# Antibody substitutions against antibiotic biosynthesis monooxygenase

Target, antibiotic biosynthesis monooxygenase: MIVRIWRGWTTPANADAYEALLKGEVFPGIFAKRVDGFEAIELLRRDDGDEVEFTTLMWFRDLDAVKAFAGHDYEAAYVPVAARRILKRFDDRSRHHERRAREVPEQRETGKG

Starting antibody Fv, with heavy chain (HC) and light chain (LC) each numbered sequentially: VH: EVQLQQSGAELVRPGALVKLSCKASGFTSTDDFIHWVKQRPEQGLELIGWIIVKYGFAIYDPKFQDKASITADTSSNTAYLQLSSLTSEDTAVYYCARSQAGFLKYWGQGTTLTVSS VL: DIKMTQSPSSMSASLGESVTITCKASRDINNALSWYQQKPWKSPKTLIYYANRLDDGVPSRFSGSGSGQDYSLTISSLESDDTATYYCLQFFRNDYTFGSGTKLELK

The two are predicted to dock like this:
Amino acid sequence: MIVRIWRGWTTPANADAYEALLKGEVFPGIFAKRVDGFEAIELLRRDDGDEVEFTTLMWFRDLDAVKAFAGHDYEAAYVPVAARRILKRFDDRSRHHERRAREVPEQRETGKG
Amino acid sequence: EVQLQQSGAELVRPGALVKLSCKASGFTSTDDFIHWVKQRPEQGLELIGWIIVKYGFAIYDPKFQDKASITADTSSNTAYLQLSSLTSEDTAVYYCARSQAGFLKYWGQGTTLTVSS
Amino acid sequence: DIKMTQSPSSMSASLGESVTITCKASRDINNALSWYQQKPWKSPKTLIYYANRLDDGVPSRFSGSGSGQDYSLTISSLESDDTATYYCLQFFRNDYTFGSGTKLELK
Repeated sequence: MIVRIWRGWTTPANADAYEALLKGEVFPGIFAKRVDGFEAIELLRRDDGDEVEFTTLMWFRDLDAVKAFAGHDYEAAYVPVAARRILKRFDDRSRHHERRAREVPEQRETGKG
Repeated sequence: EVQLQQSGAELVRPGALVKLSCKASGFTSTDDFIHWVKQRPEQGLELIGWIIVKYGFAIYDPKFQDKASITADTSSNTAYLQLSSLTSEDTAVYYCARSQAGFLKYWGQGTTLTVSS
Repeated sequence: DIKMTQSPSSMSASLGESVTITCKASRDINNALSWYQQKPWKSPKTLIYYANRLDDGVPSRFSGSGSGQDYSLTISSLESDDTATYYCLQFFRNDYTFGSGTKLELK
């Protein structure tokens, strides 16, 4: 599994509009491409005083799937025109990391019944 | 049923101002992204701009930035296109469209604007 | 600023024939391209989205193909109801450009 990580920042006033753009247009558009090996996307948000930080984590089976999504220059960020109008600043390049482990705690049976 | 209902035809004089409307109804998604498209007689389609209705955030094609003003009324889920300093070049059918996954999937019936002296 | 070149501007064809309309983008648009049919006095109707995906209710005789900068709409087994003007729309990164249109007439 490879994660593709990207960050963008808005003013607090623009944060909700940006989140709506991502959830309503950008993510559905990515899903509609039906890229083989694209597994999931996660959106993280952090309100940080004068800025709101958004992080996208895109999970791919392998680097070939990343290239199928992003093309030959796969580290170049995909930033829609509308996003550029809303964002205060953003990463010009996405970073890719290989997942080496994913571990979850064992679930305990509760005594409730 | 999903629907984009546009306001009726307008006949106006040069130099006037007009405000066209597009009401979205029946959509189940959380936000409406409404686009305005111009089509002059026997001409192609041109994007004017679009708006995120809930937040009033408008994005314009540079060619229309000084001609058009796009606004919205969240309570009625209605987008508006205001055109100023009208000339004969503004005579056209104006469509609203709602995007889905980036492409323009749903279209209103169109509003004919005639600018005539 | 992405330019779209659509061709031909008009064409004539006979019932039952197959026709192909093309759109070329000035840069790679990563399949962010849709096709529309517009009949006189009517709003555009979506045919194809993301280059090759058929919209709901559109007959399977319509098909889209292409990648990168070069895209095509093919209409097989032409019917009289296919007389219309056809447009492509690129929507790469939510930056929108229509093709100039192709007027299709039956002989």

All structures here, and all verdicts on whether binding rises, falls or holds, come from computation rather than measurement.

## HC CDR3 and the LC loops

Problem: Is the HC G102R, LC R53Y variant predicted to strengthen or weaken binding?

Solution: Predicted to strengthen it, so it becomes the current lead. In CDR3, HC R102 keeps the glycine's backbone hydrogen bond to target E25 and adds packing against E25 and V26. In CDR2, LC Y53 gives up a hydrogen bond to target A32 but still bonds to the K33 backbone and rests against R34, now without a like charge beside it. Added packing and relieved repulsion may both contribute.

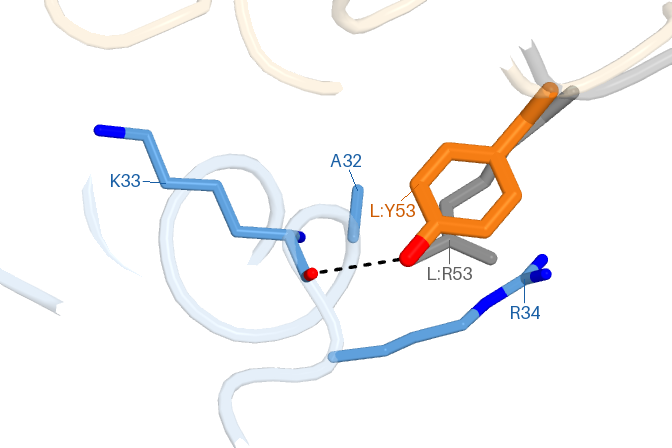
LC R53Y near target A32, K33 and R34, with the old side chain gray, the new one orange and target residues blue. Here and below, any dashes link polar atoms that lie close in one sampled model; the discussion ignores those that don't recur across predictions.

Problem: Could HC I52H with LC F92G weaken the interaction?

Solution: Yes, it likely does, and the current lead stays. HC position 52 in CDR2 only grazes the target with either side chain. LC F92 in CDR3 lies against target Y78, a contact glycine cannot supply, and neighboring LC R93 loses its packing with target P80. The missing ring is a plausible cause, though this step does not isolate it.

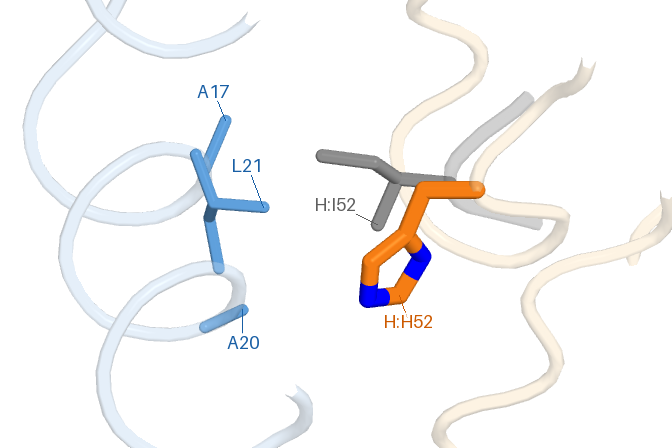
HC I52H near target A17, A20 and L21.

Problem: Is binding preserved in the HC R102Q, LC A32Y variant?

Solution: Preserved and improved, by prediction, and both substitutions carry forward. HC Q102 loses target V26 but keeps its contacts with E25 and adds a hydrogen bond to Y78. In CDR1, LC A32 has no lasting contact, whereas tyrosine reaches target K33 and Y78. LC CDR3 also gains contacts with target Y78, P80 and V81, suggesting a closer fit around that loop.

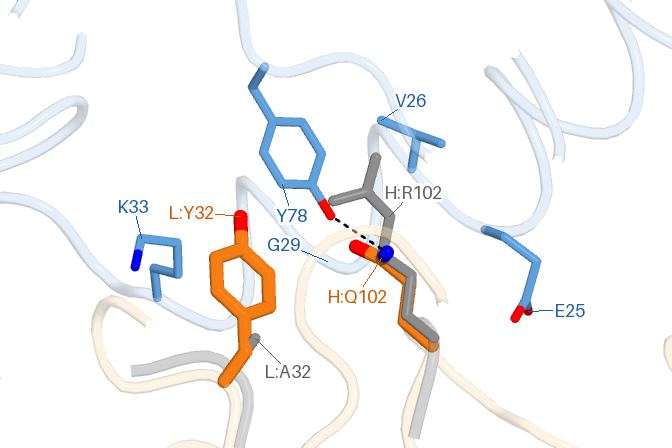
HC R102Q and LC A32Y near target E25, V26, G29, K33 and Y78.

## HC CDR2 and accompanying positions

Problem: Is HC F57Y with LC D95L predicted to strengthen or weaken binding?

Solution: Neither; predicted binding stays about the same, and the current lead is unchanged. HC F57 in CDR2 lies against target R85 and I86, while tyrosine keeps only I86. LC position 95 in CDR3 meets target V81 as either aspartate or leucine, so the more hydrophobic residue brings no evident benefit. LC Y50 also loses a hydrogen bond to target G29.

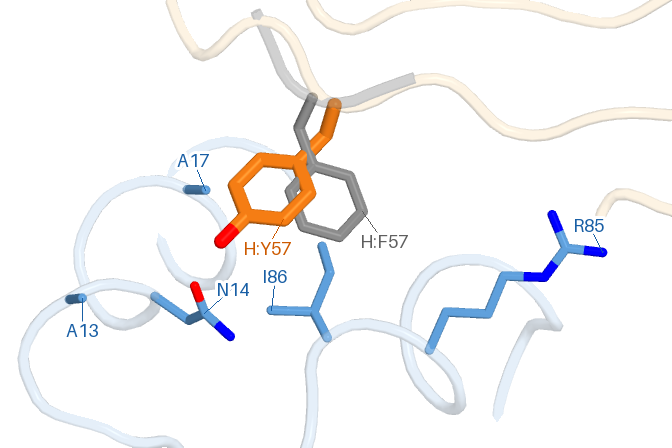
HC F57Y near target A17, R85 and I86.

Problem: Could HC V53A with HC F57Y weaken the interaction?

Solution: Unlikely; it should stay similar, and neither substitution is adopted here. HC position 53 makes no lasting target contact before or after. HC Y57 keeps target I86 and trades packing against R85 for a hydrogen bond to its backbone, apparently an even exchange.

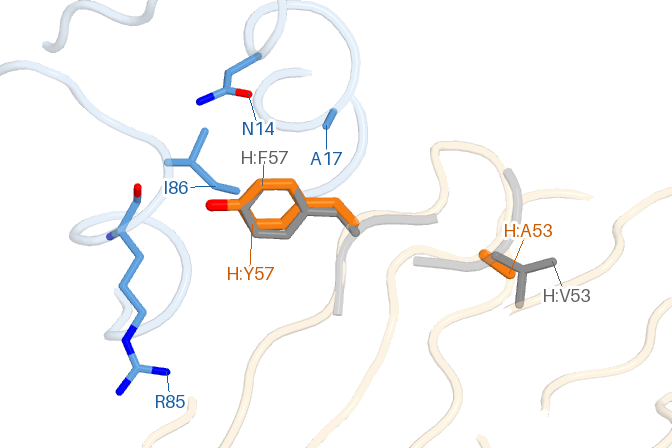
HC F57Y and HC V53A near target N14, A17, R85 and I86.

Problem: Is binding preserved in the HC F57Y, LC Y53V variant?

Solution: No, predicted binding is reduced, and the current lead stays. HC Y57 behaves as in the previous step, which points toward LC V53. Short and nonpolar, valine loses the tyrosine's hydrogen bond to the target K33 backbone and its packing against R34. Framework residue LC Y49 loses its hydrogen bond to R34 too.

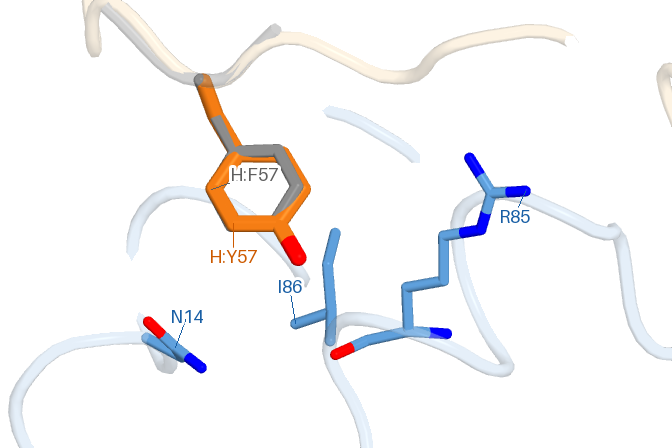
HC F57Y near target N14, R85 and I86.

Problem: Is HC I52S with HC F57Y predicted to strengthen or weaken binding?

Solution: Predicted to strengthen it, and this becomes the current lead. HC I52 brushes target A17, L21 and I86, while serine has no lasting contact; HC Y57 keeps I86 but not R85. Nearby, HC I59 gains target V81, while HC F33 loses G24 and HC W50 loses L21. These contacts do not explain the gain. Since HC F57Y appeared in both neutral steps, the smaller serine may be letting the loop settle differently.

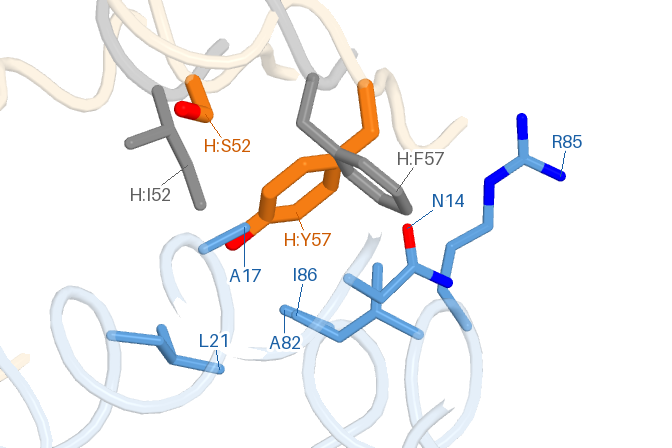
HC F57Y and HC I52S near target A17, L21, R85 and I86.

Problem: Could HC I59T with HC S99K weaken the interaction?

Solution: Yes, it likely weakens it greatly, and the pair is dropped. In the current lead, HC I59 sits against target V81, A82 and R85, and HC S99 in CDR3 hydrogen-bonds to target E25. The variant cannot be placed reliably, so its contacts are unknown. Threonine offers less hydrophobic surface, and lysine may be too long for the serine's place despite complementing the glutamate's charge.

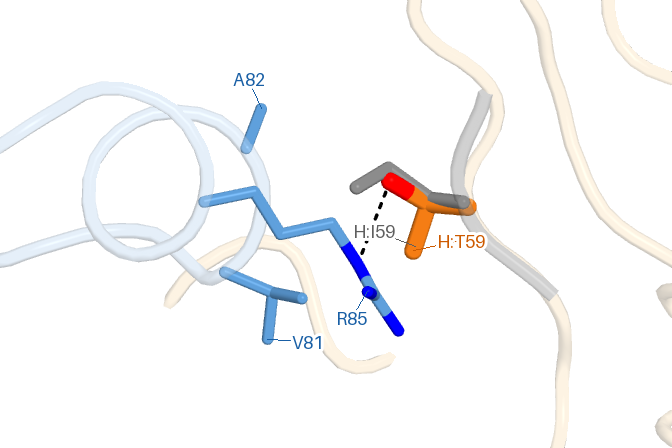
HC I59T near target V81, A82 and R85.

## LC CDR1 and the aromatic contacts

Problem: Is binding preserved in the LC N30V, LC Y32A variant?

Solution: No, it is predicted to fall, and the current lead stays. LC N30 in CDR1 bonds to target K33 through its own backbone and also hydrogen-bonds to the target F69 backbone; valine merely skims that surface. Alanine at LC position 32 gives up target K33 and Y78. Either loss could account for the decline.

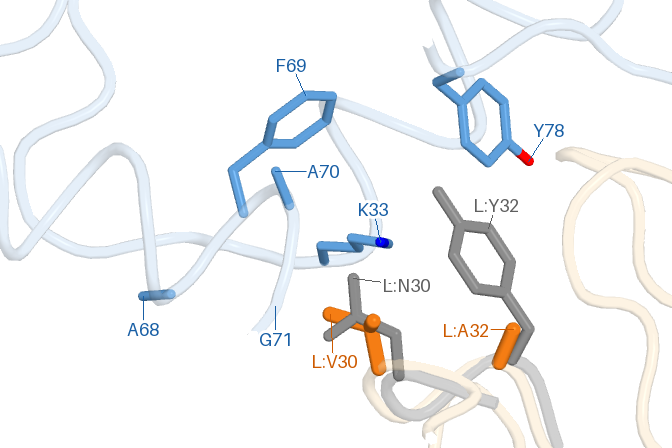
LC N30V and LC Y32A near target K33, F69 and Y78.

Problem: Is HC Y55W with LC F91L predicted to strengthen or weaken binding?

Solution: Predicted to weaken it sharply, so neither is kept. At HC position 55 in CDR2, tryptophan covers the same target D16, A17 and A20 as tyrosine. LC position 91 in CDR3 only grazes target Y78 either way. The contacts leave the drop unexplained; the larger ring may fit poorly, or LC F91 may support the surrounding loops.

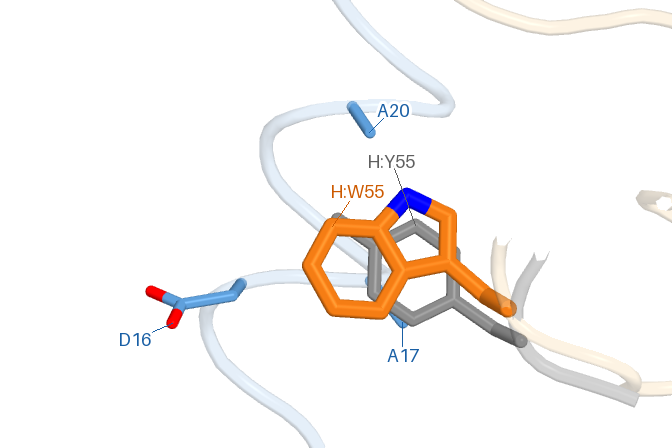
HC Y55W near target D16, A17 and A20.

Problem: Could HC Y57W with LC Y50P weaken the interaction?

Solution: Yes, a large loss is expected, and the current lead stays. HC W57 adds target L21 and A82 to I86, though HC Y55 loses target A20. In CDR2, LC Y50 spans target G29, A32 and K33, but proline retains only A32. LC Y49 and LC Y53 also lose their hydrogen bonds to the target, suggesting that proline distorts the loop at a cost the tryptophan cannot repay.

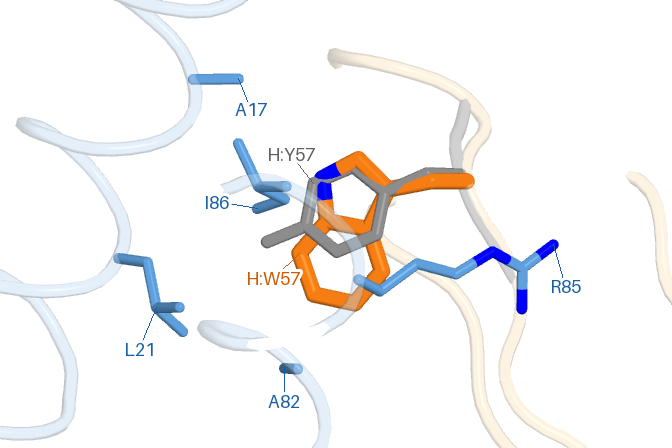
HC Y57W near target L21, A82 and I86.

## The central contacts and their margins

Problem: Is binding preserved in the HC V53A, HC Q100F variant?

Solution: Preserved and improved in the prediction, making this the current lead. HC position 53 remains without steady contact, and HC position 100 in CDR3 just brushes target E25 as either residue. No new contact explains the gain. HC V53A was part of a neutral step earlier, so the phenylalanine may matter more, perhaps by steadying its loop.

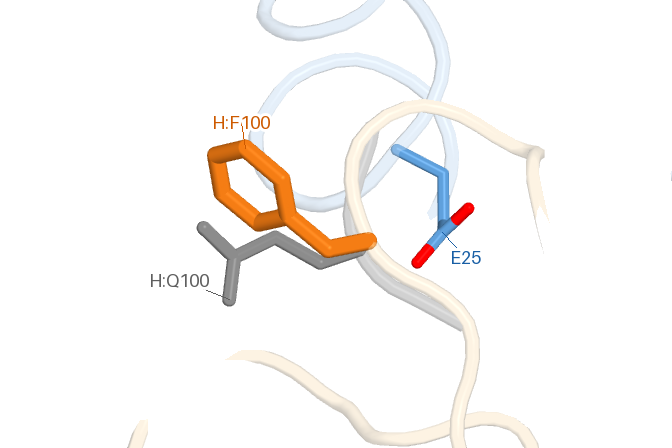
HC Q100F near target E25.

Problem: Is LC N30L with LC F91K predicted to strengthen or weaken binding?

Solution: Predicted to weaken it considerably, and the pair is dropped. LC L30 exchanges hydrogen bonds with target K33 and F69 for packing against A70. LC K91 forms a salt bridge with target E25 where phenylalanine only grazed Y78, while HC Q102 loses its packing with Y78. The salt bridge evidently does not compensate, possibly because burying a charge is costly.

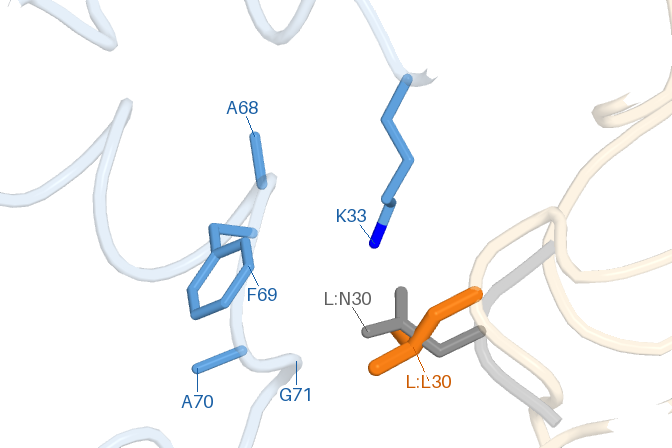
LC N30L near target K33, F69 and A70.

Problem: Could HC I59V with LC N30Y weaken the interaction?

Solution: Yes, it likely does, and the current lead stays. HC V59, one carbon shorter, loses target A82 and hardly reaches V81 and R85. LC Y30 keeps the backbone bond to target K33 and lies against A70 and G71, but lacks the bond to F69. Every replacement tried for LC N30 loses that bond, which suggests it matters, although each comes with another substitution.

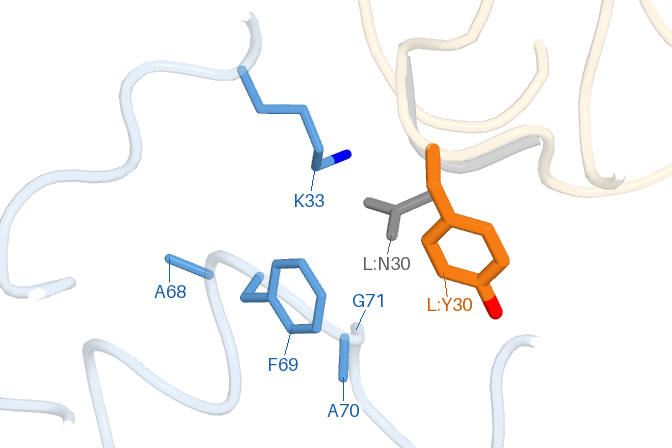
LC N30Y near target K33, F69, A70 and G71.

Problem: Is binding preserved in the HC Y57L, LC Y32K variant?

Solution: No, predicted binding is greatly reduced, and neither is kept. The current lead has HC Y57 against target R85 and I86, and LC Y32 against target K33 and Y78. The variant yields no dependable binding arrangement. Removing both rings probably costs packing, and the new lysine could repel target K33.

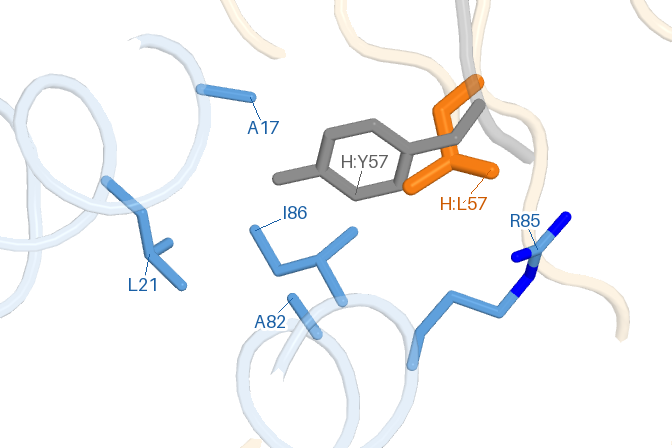
HC Y57L, laid onto the earlier design's pose, near target L21, R85 and I86.

Problem: Is HC T30V with HC Q102S predicted to strengthen or weaken binding?

Solution: Predicted to weaken it markedly, so the current lead stays. HC position 30 in CDR1 only brushes the target, near G24, with either residue. HC S102 keeps the backbone bond to target E25 and adds another hydrogen bond to it, but loses the glutamine's packing and its bond to Y78. Serine appears too short to link E25 and Y78, though a cost from the valine cannot be excluded.

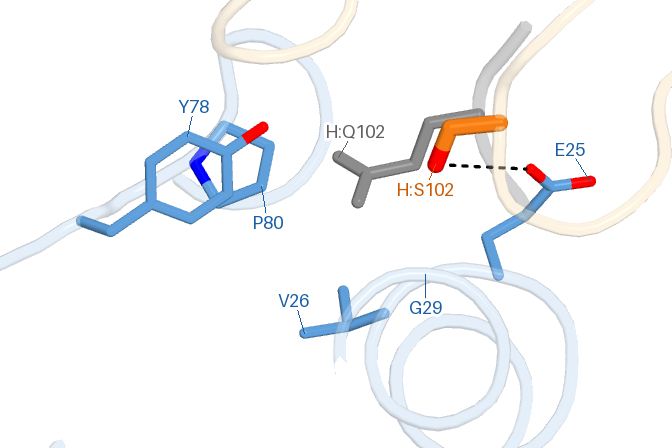
HC Q102S near target E25, V26 and Y78.

## The complete interface

The best design carries HC I52S, V53A, F57Y, Q100F and G102Q, with LC A32Y and R53Y. It is predicted to bind far better than the start, with a confidently modelled interface.

Its sequence is: VH: EVQLQQSGAELVRPGALVKLSCKASGFTSTDDFIHWVKQRPEQGLELIGWISAKYGYAIYDPKFQDKASITADTSSNTAYLQLSSLTSEDTAVYYCARSFAQFLKYWGQGTTLTVSS VL: DIKMTQSPSSMSASLGESVTITCKASRDINNYLSWYQQKPWKSPKTLIYYANYLDDGVPSRFSGSGSGQDYSLTISSLESDDTATYYCLQFFRNDYTFGSGTKLELK

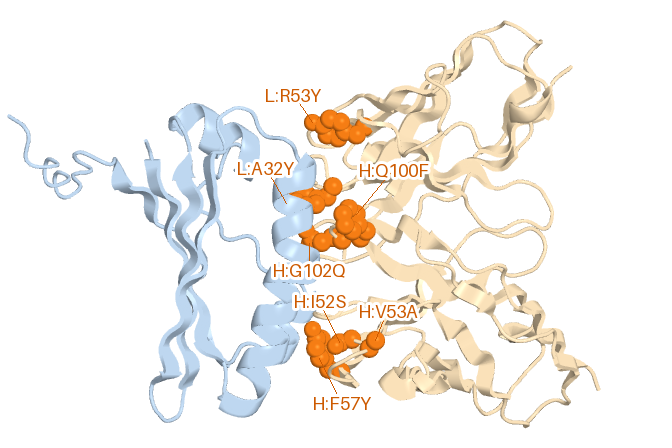
The whole final complex, with the target pale blue, the binder pale orange and side chains that differ from the start as orange spheres.

Problem: What does this target want from a binder?

Solution: The predictions favor neutral hydrogen-bonding residues surrounded by aromatic packing, though paired substitutions leave individual credit uncertain. At the center, they favor a small HC S99 bonding to target E25 and a longer HC Q102 linking E25 to Y78. LC Y32 and F92 flank target Y78, and LC N30 bonds to the target F69 backbone. Tyrosines at LC 49, 50 and 53 suit the stretch containing target K33 and R34.

On the HC side, the predictions favor Y55 against target D16, A17 and A20, an aromatic residue at 57 against target I86, and a full-length I59 against target V81, A82 and R85. HC S52 and F100 belong to improved variants despite little direct contact.

They argue against shrinking these contact residues, replacing LC N30 or F91, or putting proline at LC 50. Variants with lysine at HC 99, LC 32 or LC 91, or tryptophan at HC 55 or 57, all fare much worse, so an extra contact or salt bridge is no assurance of better predicted binding.